Biochemist: The target is phosphoribosyl-dephospho-CoA transferase: MAGRHALVWLRADAPSQALTPGAQPRLQAWFAAGFPAVVARRDGAEQPGQVRLGVPLPPAQGKQRIALCAQVSDIARSVPALALPEVISHAPPQWQAALHALQAQATAIGMQPRVFGSFAFQAVTGLPYVHAASDVDLLWTLDTPTQAHAVVTLLQQWEHVTARRADGELLLPDGNAVNWREYAGDAQQVLVKRNDGCRLLPRTALFPERCAA

The starting nanobody, numbered sequentially along its chain, is: QVQLVESGGALVQPGGSLRLSCAASGFTKRIGQMRWYRQAPGKEREWVAAIARFVGLTTYEDSVKGRFTISRDDARNTVYLQMNSLKPEDTAVYYCAAFFAEWDPDSGEFLLYTHWGQGTQVTVSS

Folding the sequences together gives this model.
């Protein structure tokens, strides 16, 4: 149902069981506060009617993530990755100029990226996920190699000018997602992610129907 | 020091409507979620509705879904519960609760604090 990077809120009375050892008390407190989980990649062990979820906790002494499975019937709300303007107002002050520039440049090439990861979680929780060395995780929905090239060019220049870092994916018409830096490189095969897993594909397979001049 | 003040409880006929208010004052900037609970005589307190601060996401207990609506006014730090199509089974003391979240980066623990209002009585009777 919900795709990768979607935010998922459970019903207030839904049971929750951490798959991550020792994480149950934190998971219970997390959902009691009304905070969401994110859809995670399935690994094939899920029963019918289950979805794999993750809770990325705010930074402490390292990255911490709680894994869990949930029943689809316990999902109260699912929303896609956030629009960039929804995130900007919640980002720290030192990020404001860079994020506004990103939005303006995306608009100039006719694109509207969506945001996931730490910036999305800071926007929805108010907890301190984002710091000066963070990456902004972006999802770019696009149809053509020309659009993909425009996004790569935009991000390379944006990073150069702002000294900020972007991560994230190009989402292709058939539901394949590829990391934008990997796409920008020279590898003959690239890692493609889908809701149901990942695999290597030849670069030439990414846009097979769109070979126009 | 957080204070939560409920108002709007009354006696109404079946099928009627009421709007409850919960005004928050004092230390309010870390409220993550506001909730309504209710407690009928001789029963345990039960959750009714919730609204998340940053996304405005609302959730409801099944028996009130479609009849009750939770909303908020951030400028006034006030949460509302619009109750329509009231039934005798909705008779209870209604409580507002504020849930605060705090992350301790040193311990890696997530701390949850809860404050309750004093309640407002809703009676649905012919």

Structural biologist: Every structure and binding outcome here is a prediction, and none has been measured.

Biochemist: What do the binder mutations F54Y and L57E do together?

Structural biologist: Predicted affinity falls. In the starting CDR2, F54 rests against target A123 and V124, and binder L57 against target W9 and R77. The variant cannot be placed reliably. Added polarity may spoil these nonpolar contacts, even with an arginine nearby, but either mutation could be responsible.

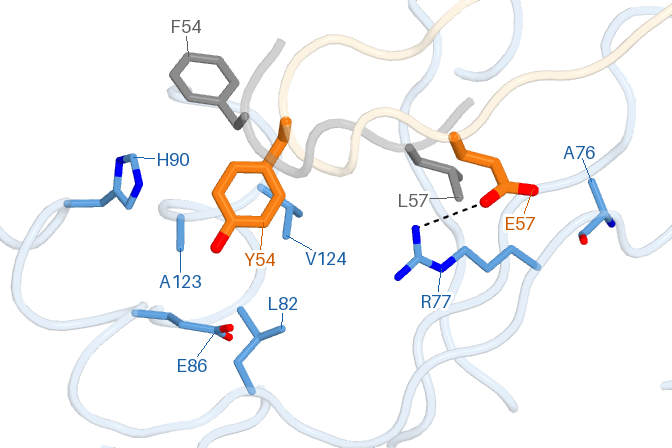
F54Y and L57E, with old side chains gray, new ones orange, and target residues including R77, A123 and V124 blue. In every panel, a dashed line is a polar contact in that particular model; only those that persist from model to model count as bonds in the text.

Biochemist: How about K29G with Q33G, in CDR1?

Structural biologist: This pair lowers predicted affinity. Binder K29 has no steady partner, while Q33 lies against target A33 and G34. The new pose is uncertain, but two glycines plausibly remove that packing and loosen the loop.

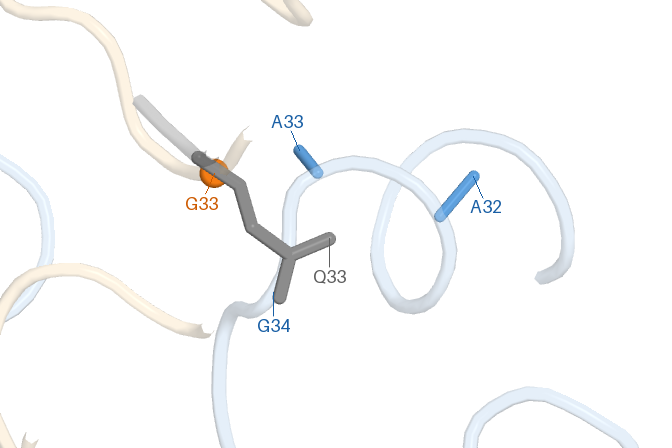
Q33G beside target A32, A33 and G34.

Biochemist: And R35F with W103S?

Structural biologist: Predicted affinity falls sharply. Binder R35 hydrogen-bonds to the backbone of target A32. W103, in CDR3, covers target loop residues L57, P58 and A60 and hydrogen-bonds to the P59 backbone. No dependable pose emerges, perhaps because phenylalanine cannot donate arginine's bond and serine lacks tryptophan's broad surface.

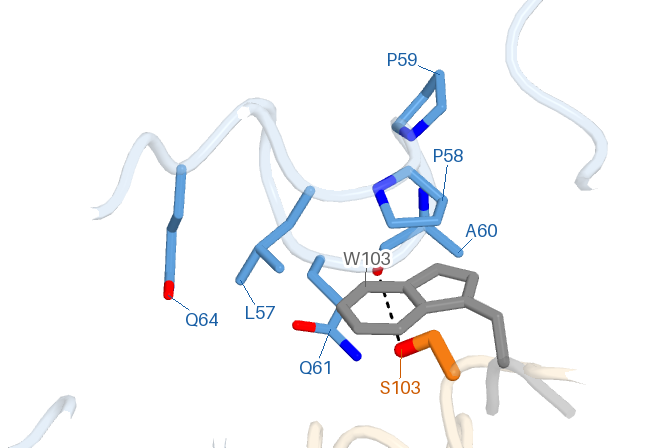
W103S with target L57, P58, P59 and A60.

Biochemist: What happens with R35M, L57Y and F110W?

Structural biologist: There is a large fall in predicted affinity, and the binding geometry is unresolved. F110, in CDR3, originally fits against target A29, W30 and F35. Larger side chains there and at binder position 57 may crowd the interface, while methionine cannot keep the hydrogen bond of binder R35.

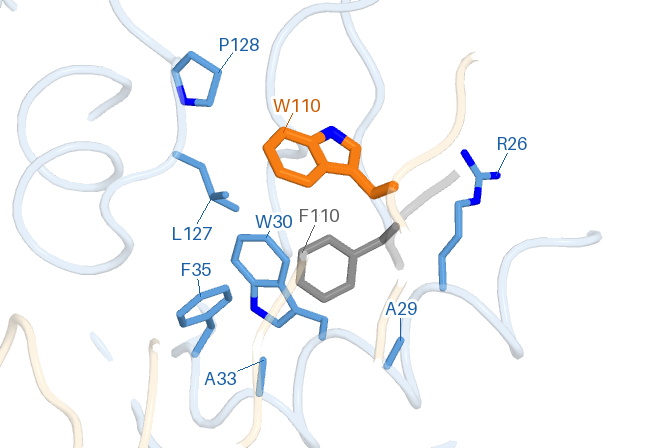
F110W laid onto the earlier design's pose, near target A29, W30 and F35.

Biochemist: What about Q33T, W103H and L112Y?

Structural biologist: Predicted affinity drops steeply. All three are contact positions, with binder L112 lying on target helix residues A32 and A33. Histidine may cover the target loop less well than tryptophan, and tyrosine brings a hydroxyl to a nonpolar patch, but there is no trustworthy pose to check either idea.

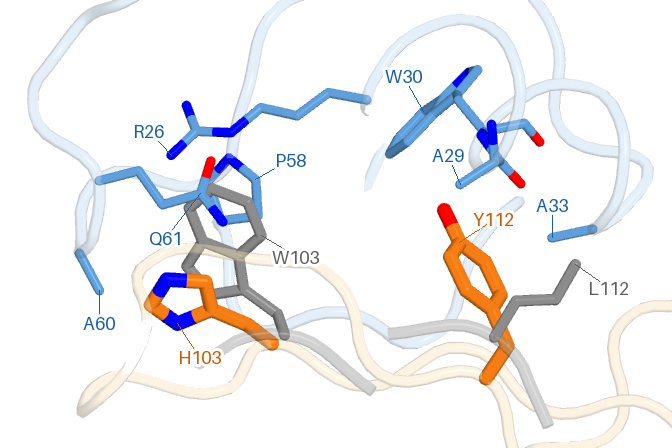
W103H and L112Y with target A29, W30, A33, P58 and A60.

Biochemist: How does F54N with G108M fare?

Structural biologist: Its predicted affinity falls, and its placement is unclear. Asparagine probably cannot replace the ring of binder F54 against target A123 and V124. Binder G108 only grazes target R26, though losing a glycine could also alter CDR3's shape.

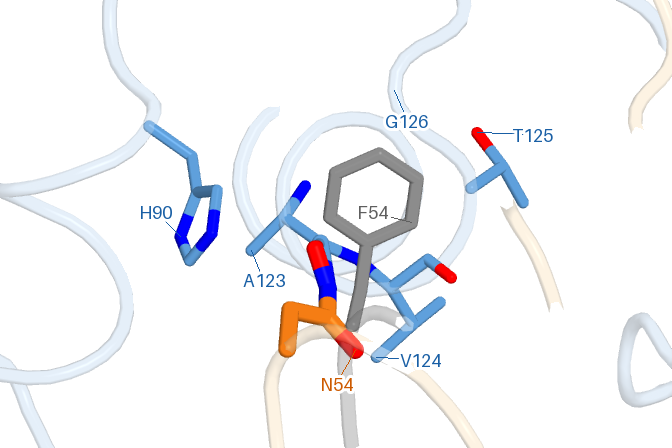
F54N near target H90, A123 and V124.

Biochemist: Does the charge reversal D106R change anything?

Structural biologist: Predicted affinity stays about the same. Either side chain merely brushes target Q61, so charge seems to matter little at this CDR3 position. The mutation is not kept.

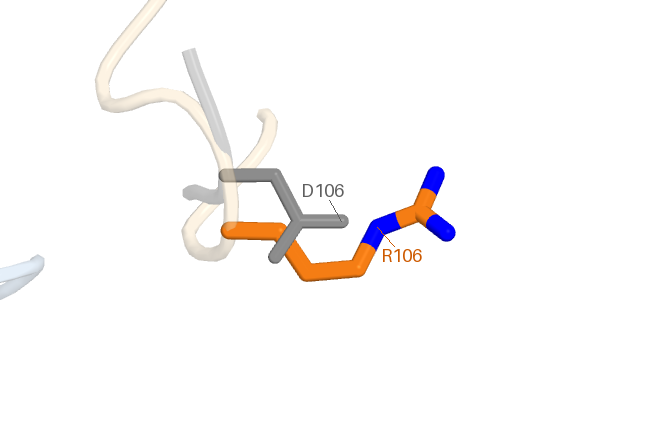
D106R, with no target residue close enough to be drawn.

Biochemist: What does R35F do alone?

Structural biologist: It lowers predicted affinity, leaving no reliable pose. A phenyl ring cannot hydrogen-bond to the backbone of target A32 and may fit poorly there. The fall is smaller than with W103S included, which suggests that binder W103 matters too.

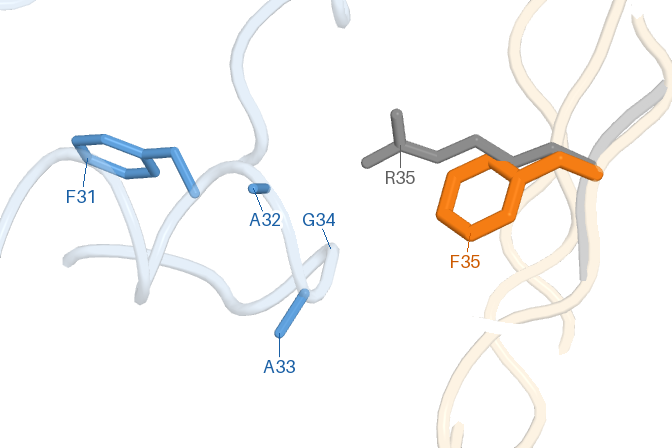
R35F laid onto the earlier design's pose, beside target F31, A32, A33 and G34.

Biochemist: And A101D, in CDR3?

Structural biologist: Predicted affinity falls a long way. The alanine's methyl group sits against target F35. The aspartate variant has no settled pose, and the likely reason is the cost of burying a larger, charged group beside that aromatic ring.

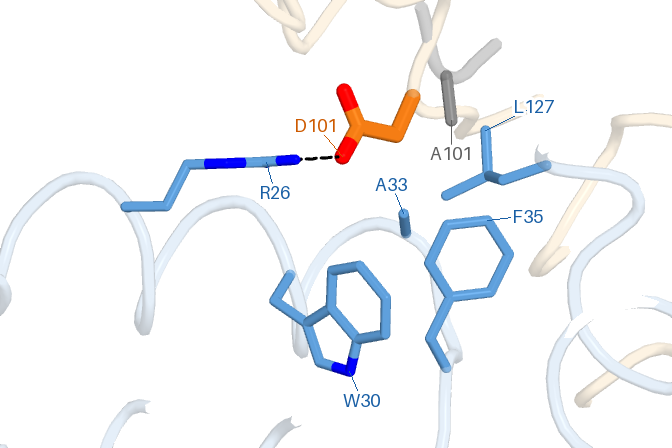
A101D among target W30, A33, F35 and L127.

Biochemist: What about T59M, in CDR2?

Structural biologist: Predicted affinity rises. Threonine hardly reaches target A76, whereas methionine lies against both A76 and W9 on the target's strands. Its longer, flexible, nonpolar side chain appears to bridge the gap. This variant replaces the start as the best design so far.

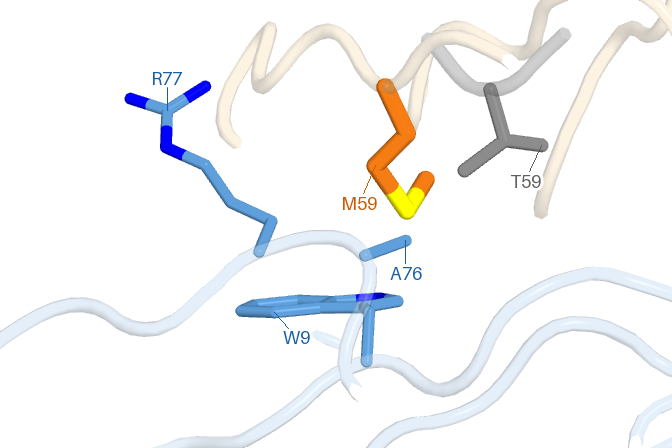
T59M with target W9, A76 and R77.

Biochemist: On that background, what does F110I do?

Structural biologist: Predicted affinity holds roughly level. Here phenylalanine contacts target A29 and W30, while isoleucine contacts target W30 and L57. Binder M59 also picks up target R11, and binder W103 reaches target P128. It looks like an even trade of packing, and the mutation is not kept.

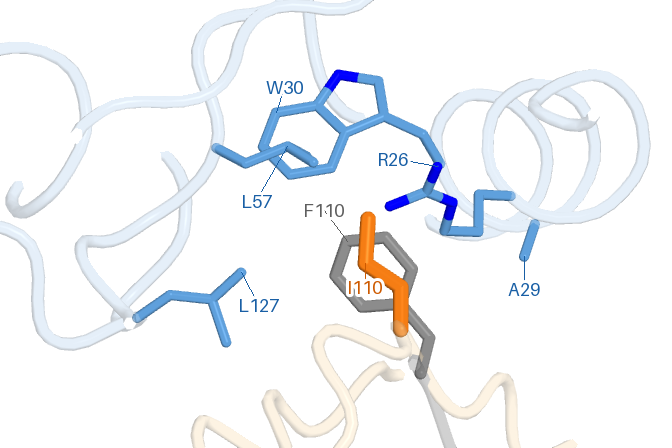
F110I near target A29, W30 and L57.

Biochemist: And Q33V?

Structural biologist: There is little change in predicted affinity. In the best design so far, binder Q33 touches target G34 and hydrogen-bonds to its backbone. Valine gives up the bond but lies against target A33 and G34, which may compensate. Glutamine stays.

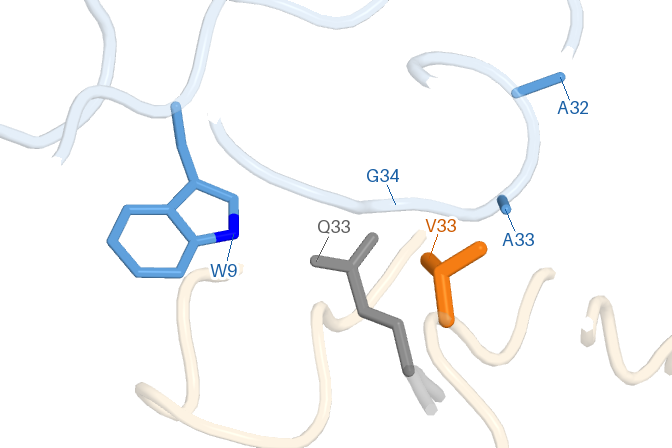
Q33V beside target A32, A33 and G34.

Biochemist: What if F110I comes with L112F?

Structural biologist: Predicted affinity rises sharply, and the pose shifts. Binder L112 touches target A32 and A33, whereas F112 spreads over A29, W30 and A33 on that helix. Position 110 moves off the helix, with isoleucine meeting target P58, Q61 and L127. Binder W47 and F54 gain target D13 and W9, respectively, while binder R35 swaps its hydrogen bond to target A32 for packing.

Since F110I alone is neutral, the ring at 112 probably drives the gain, though it may need the room that isoleucine leaves. Both mutations join T59M in the best design so far.

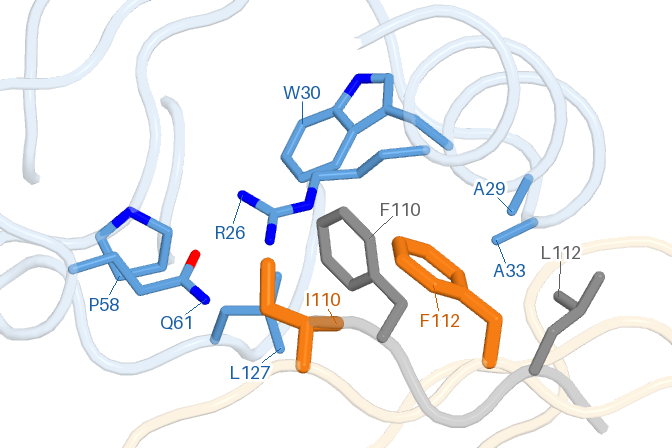
F110I and L112F with target A29, W30, A33, P58, Q61 and L127.

Biochemist: How do R35H, E102R and F112H compare with that?

Structural biologist: Predicted affinity falls heavily, with no clear binding arrangement. The more polar histidine may suit target A29, W30 and A33 less well than binder F112 does. However, binder R35's contact with target A32 is also at stake, and E102R reverses a charge at the edge of target L127, so the cause is unresolved.

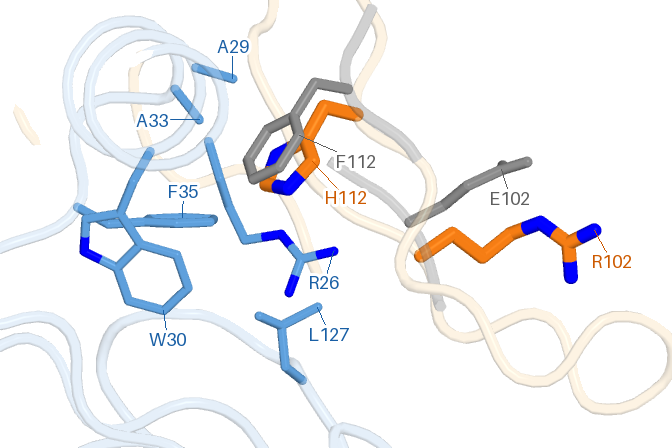
F112H and E102R near target A29, W30, A33 and L127.

Biochemist: What about F100W, G108H and E109Y, all in CDR3?

Structural biologist: Together they raise predicted affinity. Binder H108 keeps glycine's backbone hydrogen bond to target Q61 and adds packing against target A60. Positions 100 and 109 only skim target A33 and Q61, respectively, before and after. The histidine contact is a plausible explanation, but no variant isolates it. All three are carried forward.

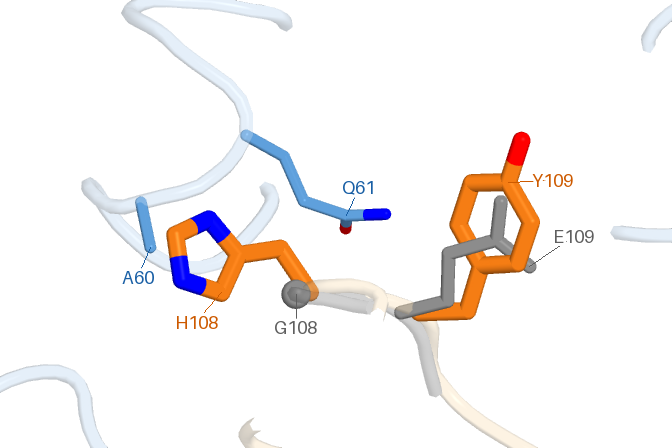
G108H and E109Y beside target A60 and Q61.

Biochemist: What does A101T do?

Structural biologist: Predicted affinity falls. Threonine still meets target F35, and binder Q33 gains target G34, but binder I110 loses target W30 and binder F112 loses target A33. The branched side chain may nudge its CDR3 neighbours away. Taken with A101D, this suggests a tight, nonpolar site.

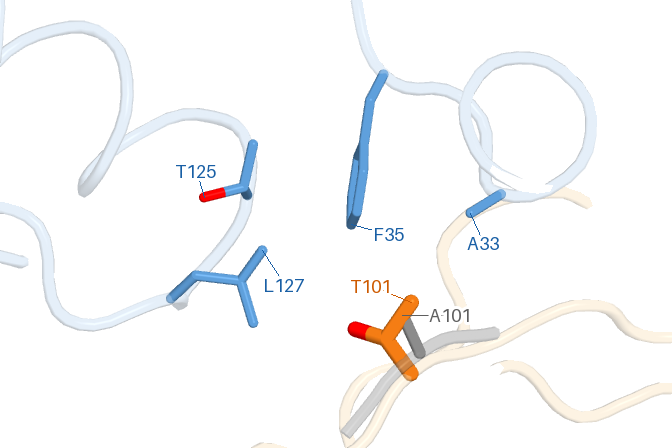
A101T with target A33, F35 and L127.

Biochemist: And R35I, W103L and I110R?

Structural biologist: The fall in predicted affinity is large. Beforehand, binder R35 contacts target A12 and A32, W103 spans target P58, A60, Q61 and P128, and I110 nestles among target W30, P58 and L127. The variant's contacts cannot be assigned with confidence. Shorter side chains at 35 and 103 could leave gaps, and arginine would put a charge in a hydrophobic patch.

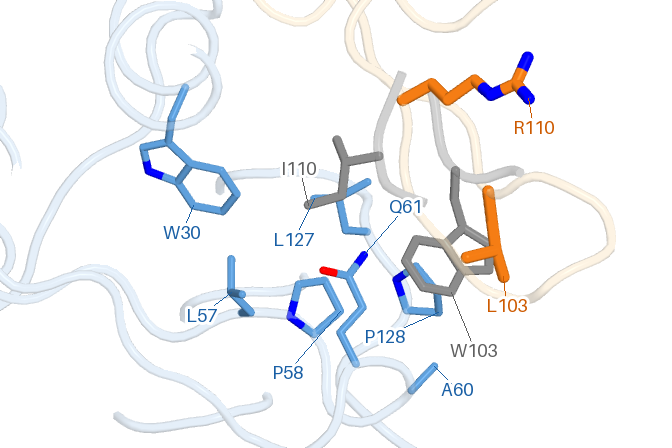
W103L and I110R among target W30, P58, A60, L127 and P128.

Biochemist: What happens with F99Y, H108S and F112A?

Structural biologist: Predicted affinity falls, and the binder shifts. Its residue 99 moves from target A32 to A33, and S108 loses both the packing with target A60 and the backbone bond to Q61. Binder A112 reaches target A29 and A32 but no longer W30 or A33. A new salt bridge from binder R35 to target D13 and a hydrogen bond from binder Q33 to target G34 apparently do not make up for these losses.

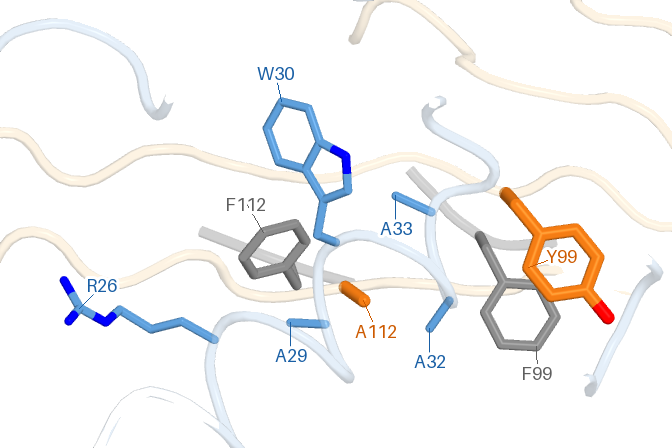
F112A and F99Y near target A29, W30, A32 and A33.

Biochemist: Which design is best overall?

Structural biologist: The one carrying T59M, F100W, G108H, E109Y, F110I and L112F. Its predicted affinity is far above the start's, and its interface is modelled with confidence.

Its sequence is: QVQLVESGGALVQPGGSLRLSCAASGFTKRIGQMRWYRQAPGKEREWVAAIARFVGLTMYEDSVKGRFTISRDDARNTVYLQMNSLKPEDTAVYYCAAFWAEWDPDSHYILFYTHWGQGTQVTVSS

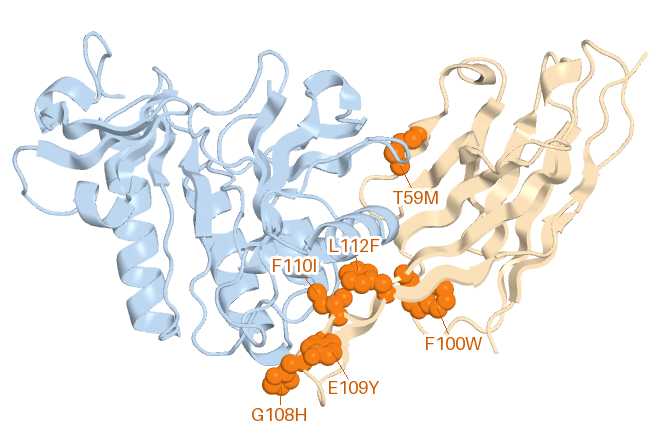
The whole final complex, with the target pale blue, the binder pale orange and side chains that differ from the start as orange spheres.

Biochemist: So what does this target want from a binder?

Structural biologist: The predictions favor broad, mostly nonpolar packing. In CDR3, that means phenylalanine at 112 against the target helix around W30, a hydrophobic residue such as isoleucine at 110, tryptophan at 103 over the target's P58 loop, and a small alanine at 101 against target F35. Histidine at 108 is favored in company with W100 and Y109.

In CDR2, they favor methionine at 59 alongside hydrophobic F54, V55 and L57, covering the surface around target W9 and A76. Arginine is preferred at binder position 35, near target A32. The framework contributes too, with W47 against target R11 to D13, and with Y60's backbone hydrogen bond and D62's salt bridge to target R11.

Valine at binder position 33 and arginine at 106 appear tolerated. The predictions argue against added bulk or charge at 101 and phenylalanine at 35. Less directly, since the evidence comes from combined mutations, they also discourage shrinking W103 or F112 and putting polar or charged side chains at binder positions 54, 57, 110 and 112.